The target is an ASCH domain-containing protein from Nonomuraea, possibly a single domain of it.

Target sequence: MLKAVTIWQPWSWAVAADLKPVENRTRATRHRGEIAIHAGKHWDEIGACDWRVMEAARSEMPLTADDPRFVFGAIIAVAELVDVTRDGPAPWAEPGQVHWLLAGVRPLADPVPCRGWQNVWDVPPDVEVVVRAQLDRKVRT

Starting nanobody, numbered sequentially along the chain: DVQLVESGGGLVQPGGSLRLSCAASESISSFKVMAWYRQGPGEQRELVAVIASSGRTKYADSVKGRFTISRDNAKNMVYLLMSNLRPEDTAVYYCNRGGRPPWGQGTQVTVSS

This is the structural model for those sequences.
């Protein structure tokens, strides 16, 4: 069963682009290994003008939700949740939060529309099939 | 690191006005963005207003039409003019370079009758 976490844009874009290896949460999780990155429907204005996000996007202006790079309400990548700590790396780790360390990011060519839930949640089986079909197409030697 | 010092807060009645100031220890002319944030008691920090290096501005819906952000590059100052203040505007206000540490101590704004 594929697990997922919902992250608001533009933060989820930065994760999916393999630029933001830390997800800042108020709670820890026992889950490790494969985790789908679900982009929620909310646009986070704090993220839109965040200095790290703007540098990652190579933008001289605050980001806007109508930029085509931002997908909403969909699974946009699969990553590995490697560790959960309180001493995650700068610049992405926020002091006083729990840091979920992500690696091995595999963005989806065709984001898969899906409802999100709170915390770590189970991807519905019919959605998981579509996600995994894309990941199999990208695996090459 | 750029040091940021907020000032101009205080106690004001509903409908009143305040002008917040943010003094930077270095030139702000090259900063892509400067912003004001606020944090009420037991709340998460929220974005209030943004001013880009181009001079373009953006505001949270809750303050649009009441607050004005401006910058004076020659003085290394950023300002927030707050008008028609409401009790829900009560918070500690911070200016910052798009979330980049270090943060200043902030300035308290209290709107109460």
């Amino acid at each position: 069963m594929l697990k997922a976490v919902t992250i608001w844009q533009p933060w989820s874009w930065a994760v999916a682009a393999d630029l933001k290896p830390v997800e800042n949460r108020t709670r820890a999780t026992r889950h490790r290994g494969e985790i789908a990155i679900h982009a929620g429907k909310h646009w986070d204005e704090i993220g839109a003008c965040d200095w790290r996000v703007m540098e990652a996007a190579r933008s001289e202006m605050p980001l806007t939700a109508d930029d085509p790079r931002f997908v909403f309400g969909a699974i946009i990548a699969v990553a590995e949740l490697v560790d959960v700590t309180r001493d995650g790396p700068a610049p992405w780790a926020e002091p006083g939060q729990v840091h979920w360390l992500l690696a091995g990011v595999r963005p989806l060519a065709d984001p898969v529309p899906c409802r999100g839930w709170q915390n770590v949640w189970d991807v519905p089986p019919d959605v998981e099939v579509v996600v995994r079909a894309q990941l199999d197409r990208k695996v090459r030697t | 690191d750029v040091q940021l010092v907020e000032s101009g807060g205080g106690l004001v009645q509903p409908g009143g006005s305040l002008r917040l100031s943010c003094a930077a220890s270095e030139s702000i002319s090259s900063f892509k963005v400067m912003a004001w944030y606020r944090q009420g008691p037991g709340e998460q920090r929220e974005l209030v207003a943004v001013i880009a290096s181009s001079g373009r501005t953006k505001y949270a819906d809750s303050v649009k039409g009441r607050f004005t952000i401006s910058r004076d590059n020659a003085k290394n100052m950023v300002y927030l003019l707050m008008s028609n203040l409401r009790p829900e505007d009560t918070a500690v206000y911070y200016c910052n370079r798009g979330g980049r540490p270090p943060w200043g101590q902030g300035t308290q704004v209290t709107v109460s009758s």

Every structure and outcome here was computed, and no binding was measured.

## Ser54Glu and Arg100Val

The first mutant, Ser54Glu with Arg100Val, came out far behind the starting nanobody in the prediction. The binder's Arg100, in CDR3, had rested against the target's Trp51 and formed a salt bridge with Glu55, while Ser54 in CDR2 only grazed Met61. The mutant could not be placed reliably. Valine lacks arginine's reach and charge, but either replacement could have been responsible.

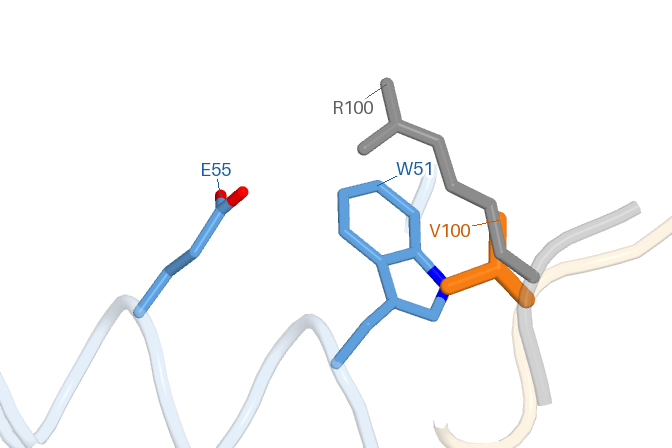
Arg100Val laid onto the earlier pose near Trp51 and Glu55, with the old side chain gray, the new one orange and target residues blue. In every panel, a dashed line is a polar contact in that particular model; some don't hold up in repeat predictions, and the text doesn't count them.

## Gly99His and Arg100Phe

With Gly99His and Arg100Phe, predicted affinity fell sharply. Gly99 in CDR3 had only brushed the target's Trp51, and no dependable pose emerged for the mutant. Phenylalanine could in principle stack on tryptophan, but it cannot pair with Glu55, and the histidine added bulk next door.

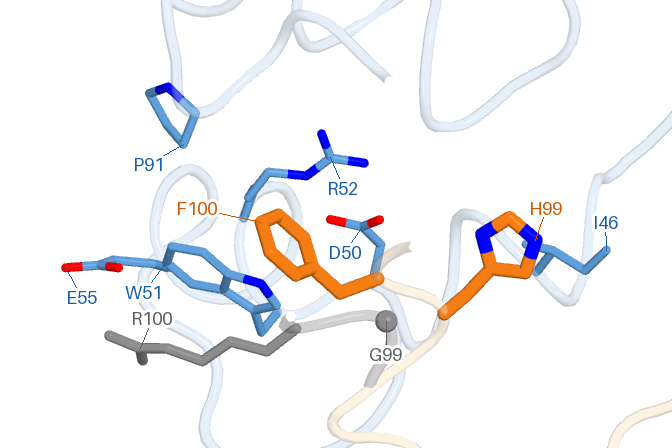
Gly99His and Arg100Phe with target residues including Asp50, Trp51 and Glu55.

## Gly98Pro and Arg100Tyr

Gly98Pro plus Arg100Tyr was strongly disfavored by the calculation. The backbone of Gly98 in CDR3 had hydrogen-bonded to that of the target's Trp51. Proline stiffens a loop and has no amide hydrogen, so it may have disrupted this bond, though the pose was uncertain and Arg100 was lost too.

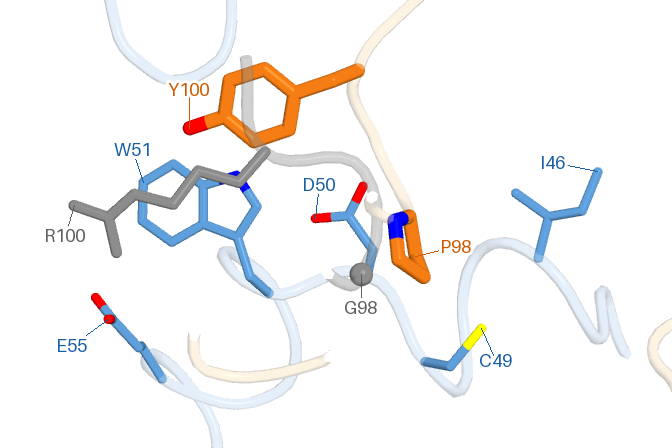
Gly98Pro and Arg100Tyr with target residues including Cys49, Trp51 and Glu55.

## Val33Lys

Val33Lys alone made the modelled interface deteriorate severely. Val33 in CDR1 had sat against the target's Met54, and lysine left no trustworthy pose. A long, charged side chain probably suits this nonpolar spot poorly.

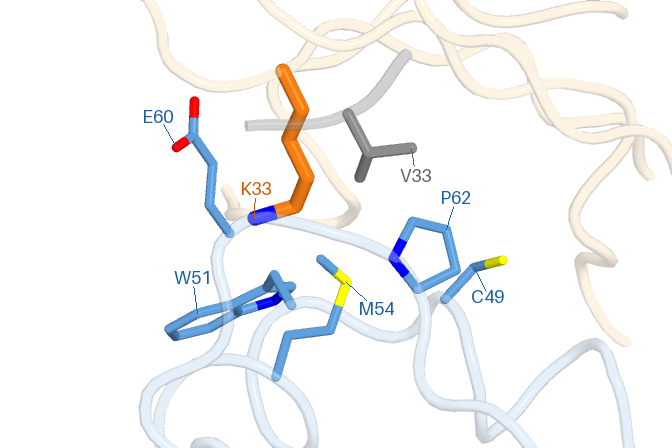
Val33Lys with target residues including Cys49, Met54 and Pro62.

## Lys32His and Arg56Met

Lys32His with Arg56Met drew about level with the baseline, still the starting nanobody, and was not kept. Lys32 in CDR1 had touched the target's Met54 and Glu60, with a salt bridge to Glu60 and a hydrogen bond to the Ser59 backbone. Histidine retained only the contact with Glu60. In CDR2, methionine preserved Arg56's contact with Met61 and added Pro62, perhaps offsetting those losses.

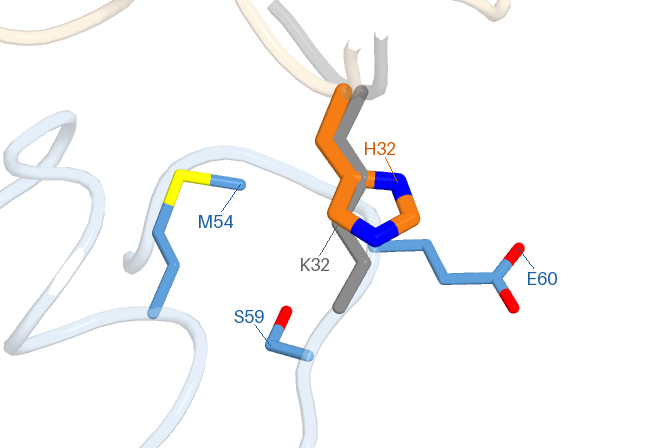
Lys32His with the target's Met54, Ser59 and Glu60.

## Val33Tyr and Arg97Lys

The Val33Tyr and Arg97Lys mutant underperformed badly in silico, and its position on the target was unresolved. Arg97 in CDR3 had made only a glancing contact with Trp51. Tyrosine may have been too large for valine's place beside Met54, although the replacements were not separated.

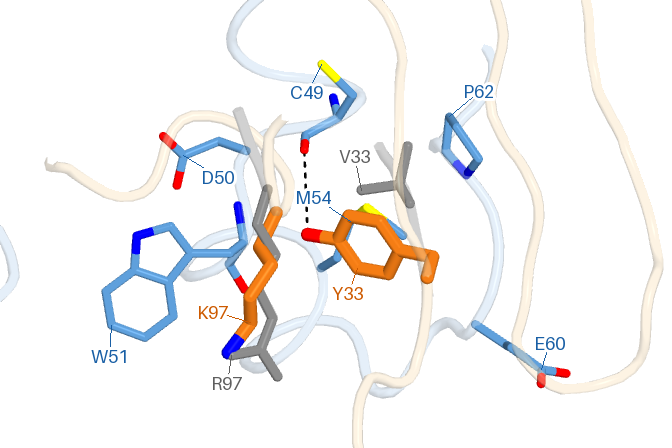
Val33Tyr and Arg97Lys with target residues including Trp51, Met54 and Pro62.

## Arg100Asp

Predicted affinity fell with Arg100Asp, though less steeply than in the earlier losses. No reliable pose was found. Aspartate is short and negative, so it would probably cover less of the target's Trp51 and repel Glu55, arginine's former partner.

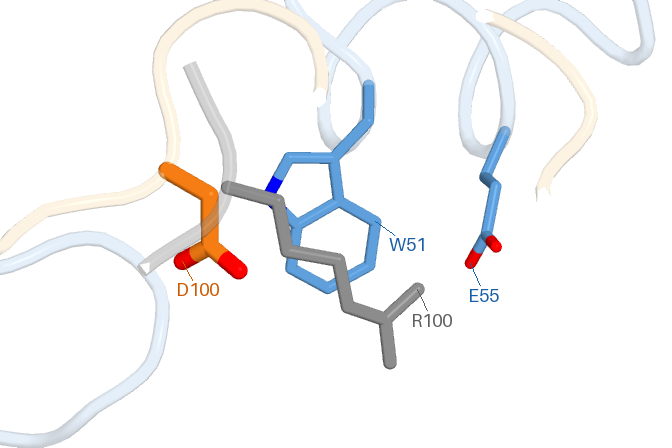
Arg100Asp with the target's Trp51 and Glu55.

## Val50Tyr

Val50Tyr improved the modelled interface and became the baseline. Val50 in CDR2 had contacted the target's Cys49, whereas tyrosine reached both Cys49 and Pro62. Aromatic rings pack well against proline, and the wider nonpolar contact plausibly explains the gain.

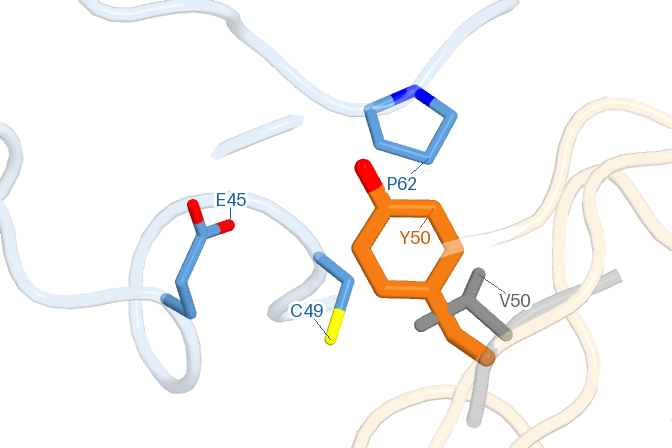
Val50Tyr with the target's Glu45, Cys49 and Pro62.

## Lys58Asn and Gly98Lys

Adding Lys58Asn and Gly98Lys left the mutant far behind the Tyr50 baseline in the prediction. Lys58 in CDR2 had formed a salt bridge with the target's Glu45, which asparagine cannot do, and lysine enlarged the position bonded to the Trp51 backbone. Without a credible pose, the cause remained unclear.

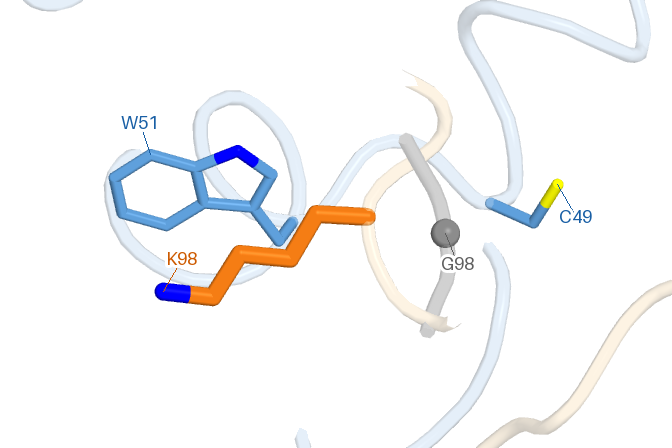
Gly98Lys laid onto the earlier pose beside the target's Cys49 and Trp51.

## Val33Asp

The calculation heavily disfavored Val33Asp and gave it no settled pose. In this baseline, Val33 lay against the target's Cys49 and Pro62. Since both lysine and aspartate fared poorly on their own, burying a charge of either sign here is probably costly.

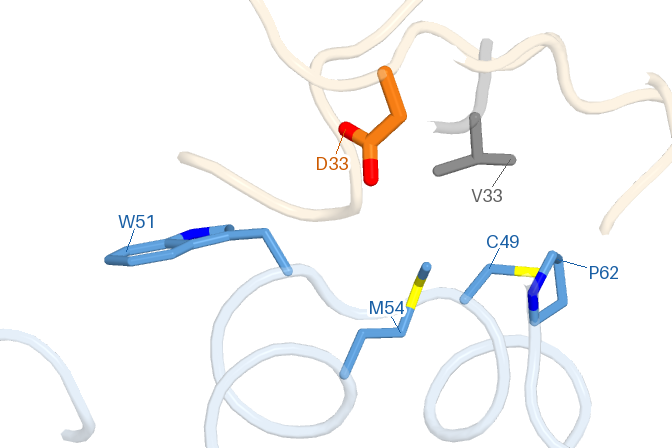
Val33Asp with the target's Cys49, Trp51, Met54 and Pro62.

## Lys32Arg and Gly98Glu

Lys32Arg with Gly98Glu outperformed the baseline in silico, and both were carried forward alongside Tyr50. Arg32 kept the contacts with the target's Met54 and Glu60, including the salt bridge, but lost the hydrogen bond to Ser59. Glu98 preserved the backbone bond to Trp51 and now also leaned on that residue.

Elsewhere, the binder's framework Tyr37 gained contact with Ile46, while its Ala52 left Pro62 and its Ser54 left Met61. Added packing may have helped, but neither replacement can be credited alone.

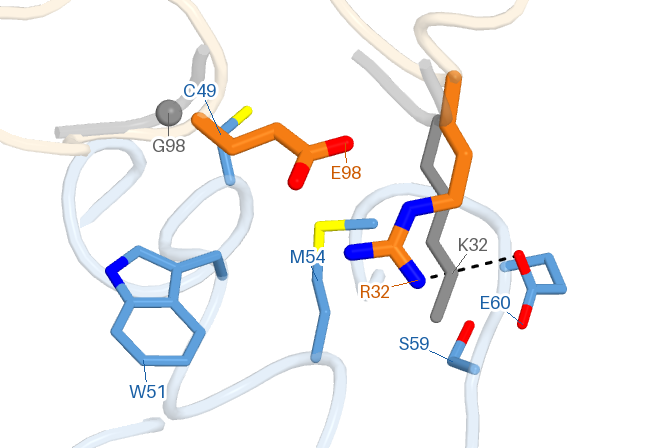
Lys32Arg and Gly98Glu with target residues including Trp51, Met54 and Glu60.

## Arg56Leu and Glu98Tyr

After Arg56Leu and Glu98Tyr, the modelled interface deteriorated greatly and the pose became unreliable. Arg56 had touched the target's Met61, and Glu98 had touched Trp51. Methionine had seemed tolerable at binder position 56, which casts some suspicion on the bulky ring at 98.

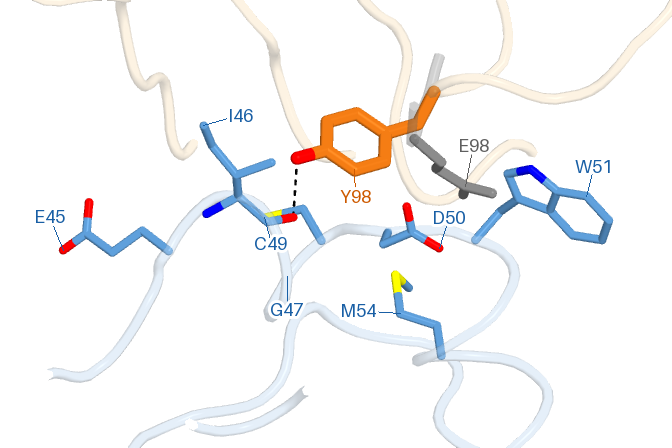
Glu98Tyr with target residues including Cys49, Asp50 and Trp51.

## Glu98Phe

Glu98Phe by itself sent predicted affinity steeply down, with no convincing pose. This isolated the cost of a ring at that position. The backbone bond to the target's Trp51 holds the chains close, probably leaving room for glycine or flexible glutamate but not for a rigid aromatic group.

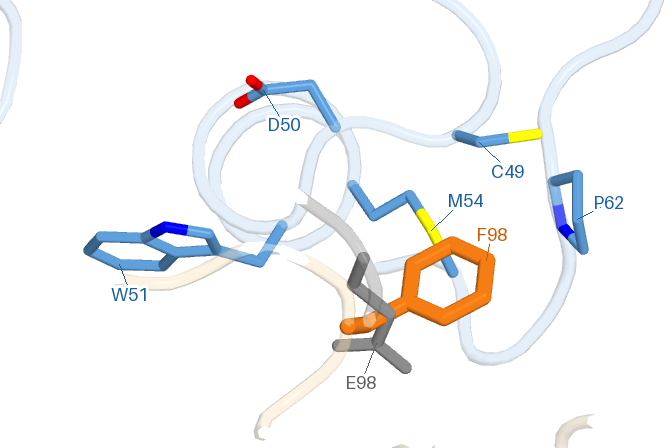
Glu98Phe with target residues including Cys49, Trp51 and Met54.

## Arg32Asn and Arg100Ile

Combining Arg32Asn and Arg100Ile produced a mutant that greatly underperformed in silico and could not be positioned with confidence. Arg32 had met the target's Met54 and paired with Glu60. Arg100 still lay against Trp51, though no longer bridging to Glu55. Shorter, neutral side chains may have fallen short at either site.

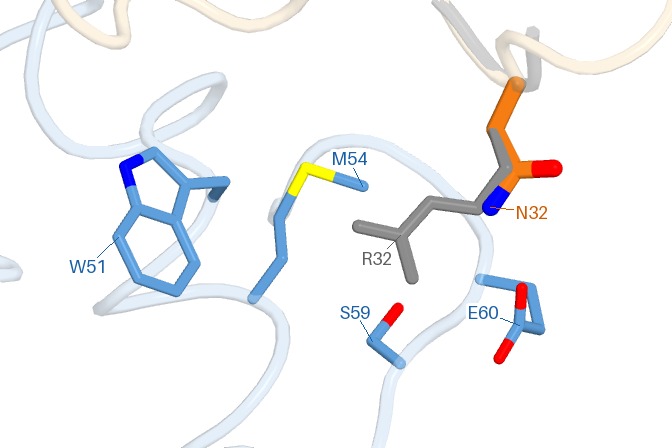
Arg32Asn laid onto the earlier pose near the target's Met54, Ser59 and Glu60.

## Lys58Gln and Gly99Asn

Predicted affinity rose sharply with Lys58Gln and Gly99Asn, and this mutant became the baseline. Gln58 gave up the salt bridge to the target's Glu45 and only skimmed that residue. Where Gly99 had brushed Cys49 and Trp51, Asn99 settled against Ile46 and Asp50 and hydrogen-bonded to Asp50.

Asparagine's compact amide suits an acidic partner, making it the likelier source of the gain, although it was not tried alone. The Glu45 salt bridge was dispensable in this combination.

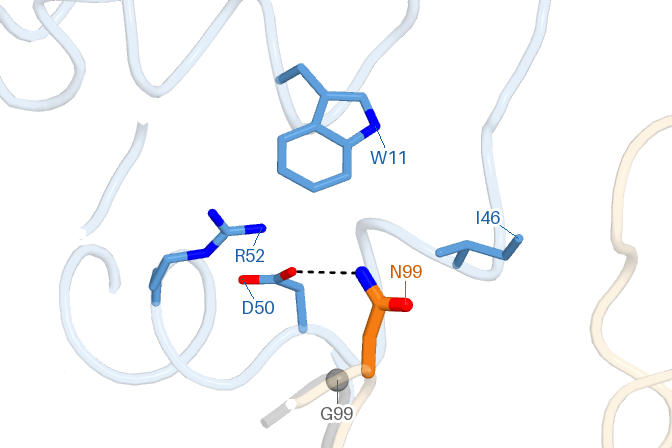
Gly99Asn with the target's Trp11, Ile46, Asp50 and Arg52.

## Arg32Gly

Arg32Gly fell far behind the new baseline in the prediction. Arg32 had lain along the target's Met54 and Glu60, by now without a salt bridge, and glycine held no lasting contact. The binder's Val33, Tyr50 and Asn99 also lost touch with Met54, Cys49 and Ile46, respectively. The side chain at 32 therefore seems to help seat the wider interface.

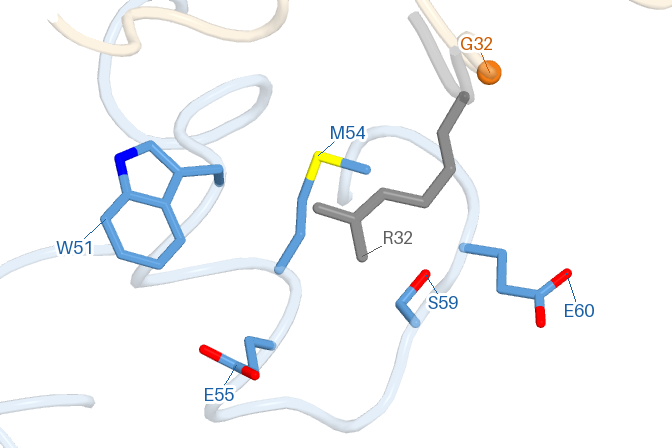
Arg32Gly with target residues including Met54, Ser59 and Glu60.

## Arg32Ile and Arg56His

Arg32Ile together with Arg56His was sharply disfavored by the calculation. Isoleucine kept the contacts with the target's Met54 and Glu60 and added Met61, while the binder's Glu98 gained Met54. However, both His56 and the binder's Ala52 lost contact with Met61. Loosening CDR2, or putting a nonpolar group beside Glu60, may have hurt, but the contacts do not clearly explain so large a drop.

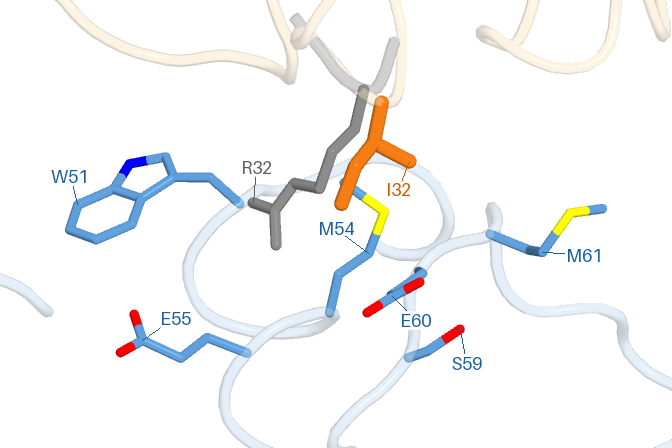
Arg32Ile and Arg56His were made together, and the close-up shows Arg32Ile with target residues including Met54, Glu60 and Met61.

## What the predictions favor

The best design carried Lys32Arg, Val50Tyr, Lys58Gln, Gly98Glu and Gly99Asn. It came out far ahead of the start in the prediction, with a confidently modelled interface.

Final sequence: DVQLVESGGGLVQPGGSLRLSCAASESISSFRVMAWYRQGPGEQRELVAYIASSGRTQYADSVKGRFTISRDNAKNMVYLLMSNLRPEDTAVYYCNRENRPPWGQGTQVTVSS

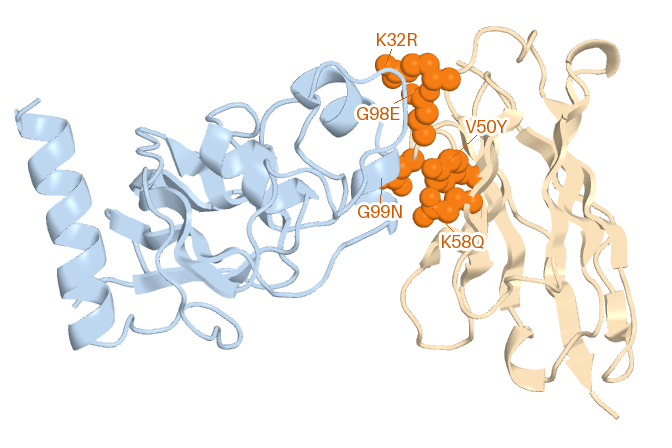
The final complex, with the target pale blue, the binder pale orange and side chains that differ from the start as orange spheres.

The predictions favor nonpolar cover for the target's Ile46, Cys49, Met54, Met61 and Pro62. The binder supplied it with small Val33, aromatic Tyr50, framework Tyr37 and Leu47, and Ala52 and long Arg56 beside Met61. At position 32, they favor a substantial polar side chain, such as arginine, reaching Met54 and Glu60.

In CDR3, they favor a backbone bond from position 98 to Trp51, with glutamate fitting there, asparagine at 99 to hydrogen-bond with Asp50, and arginine at 100 against Trp51. Packing and hydrogen bonds appeared to matter more than salt bridges, which the final model lacked.

The clearest things to avoid are charge at 33, glycine at 32, phenylalanine at 98 and aspartate at 100. Tyrosine at 33 or 98 and other replacements of Arg100 were also disfavored, but only in combination with a second change.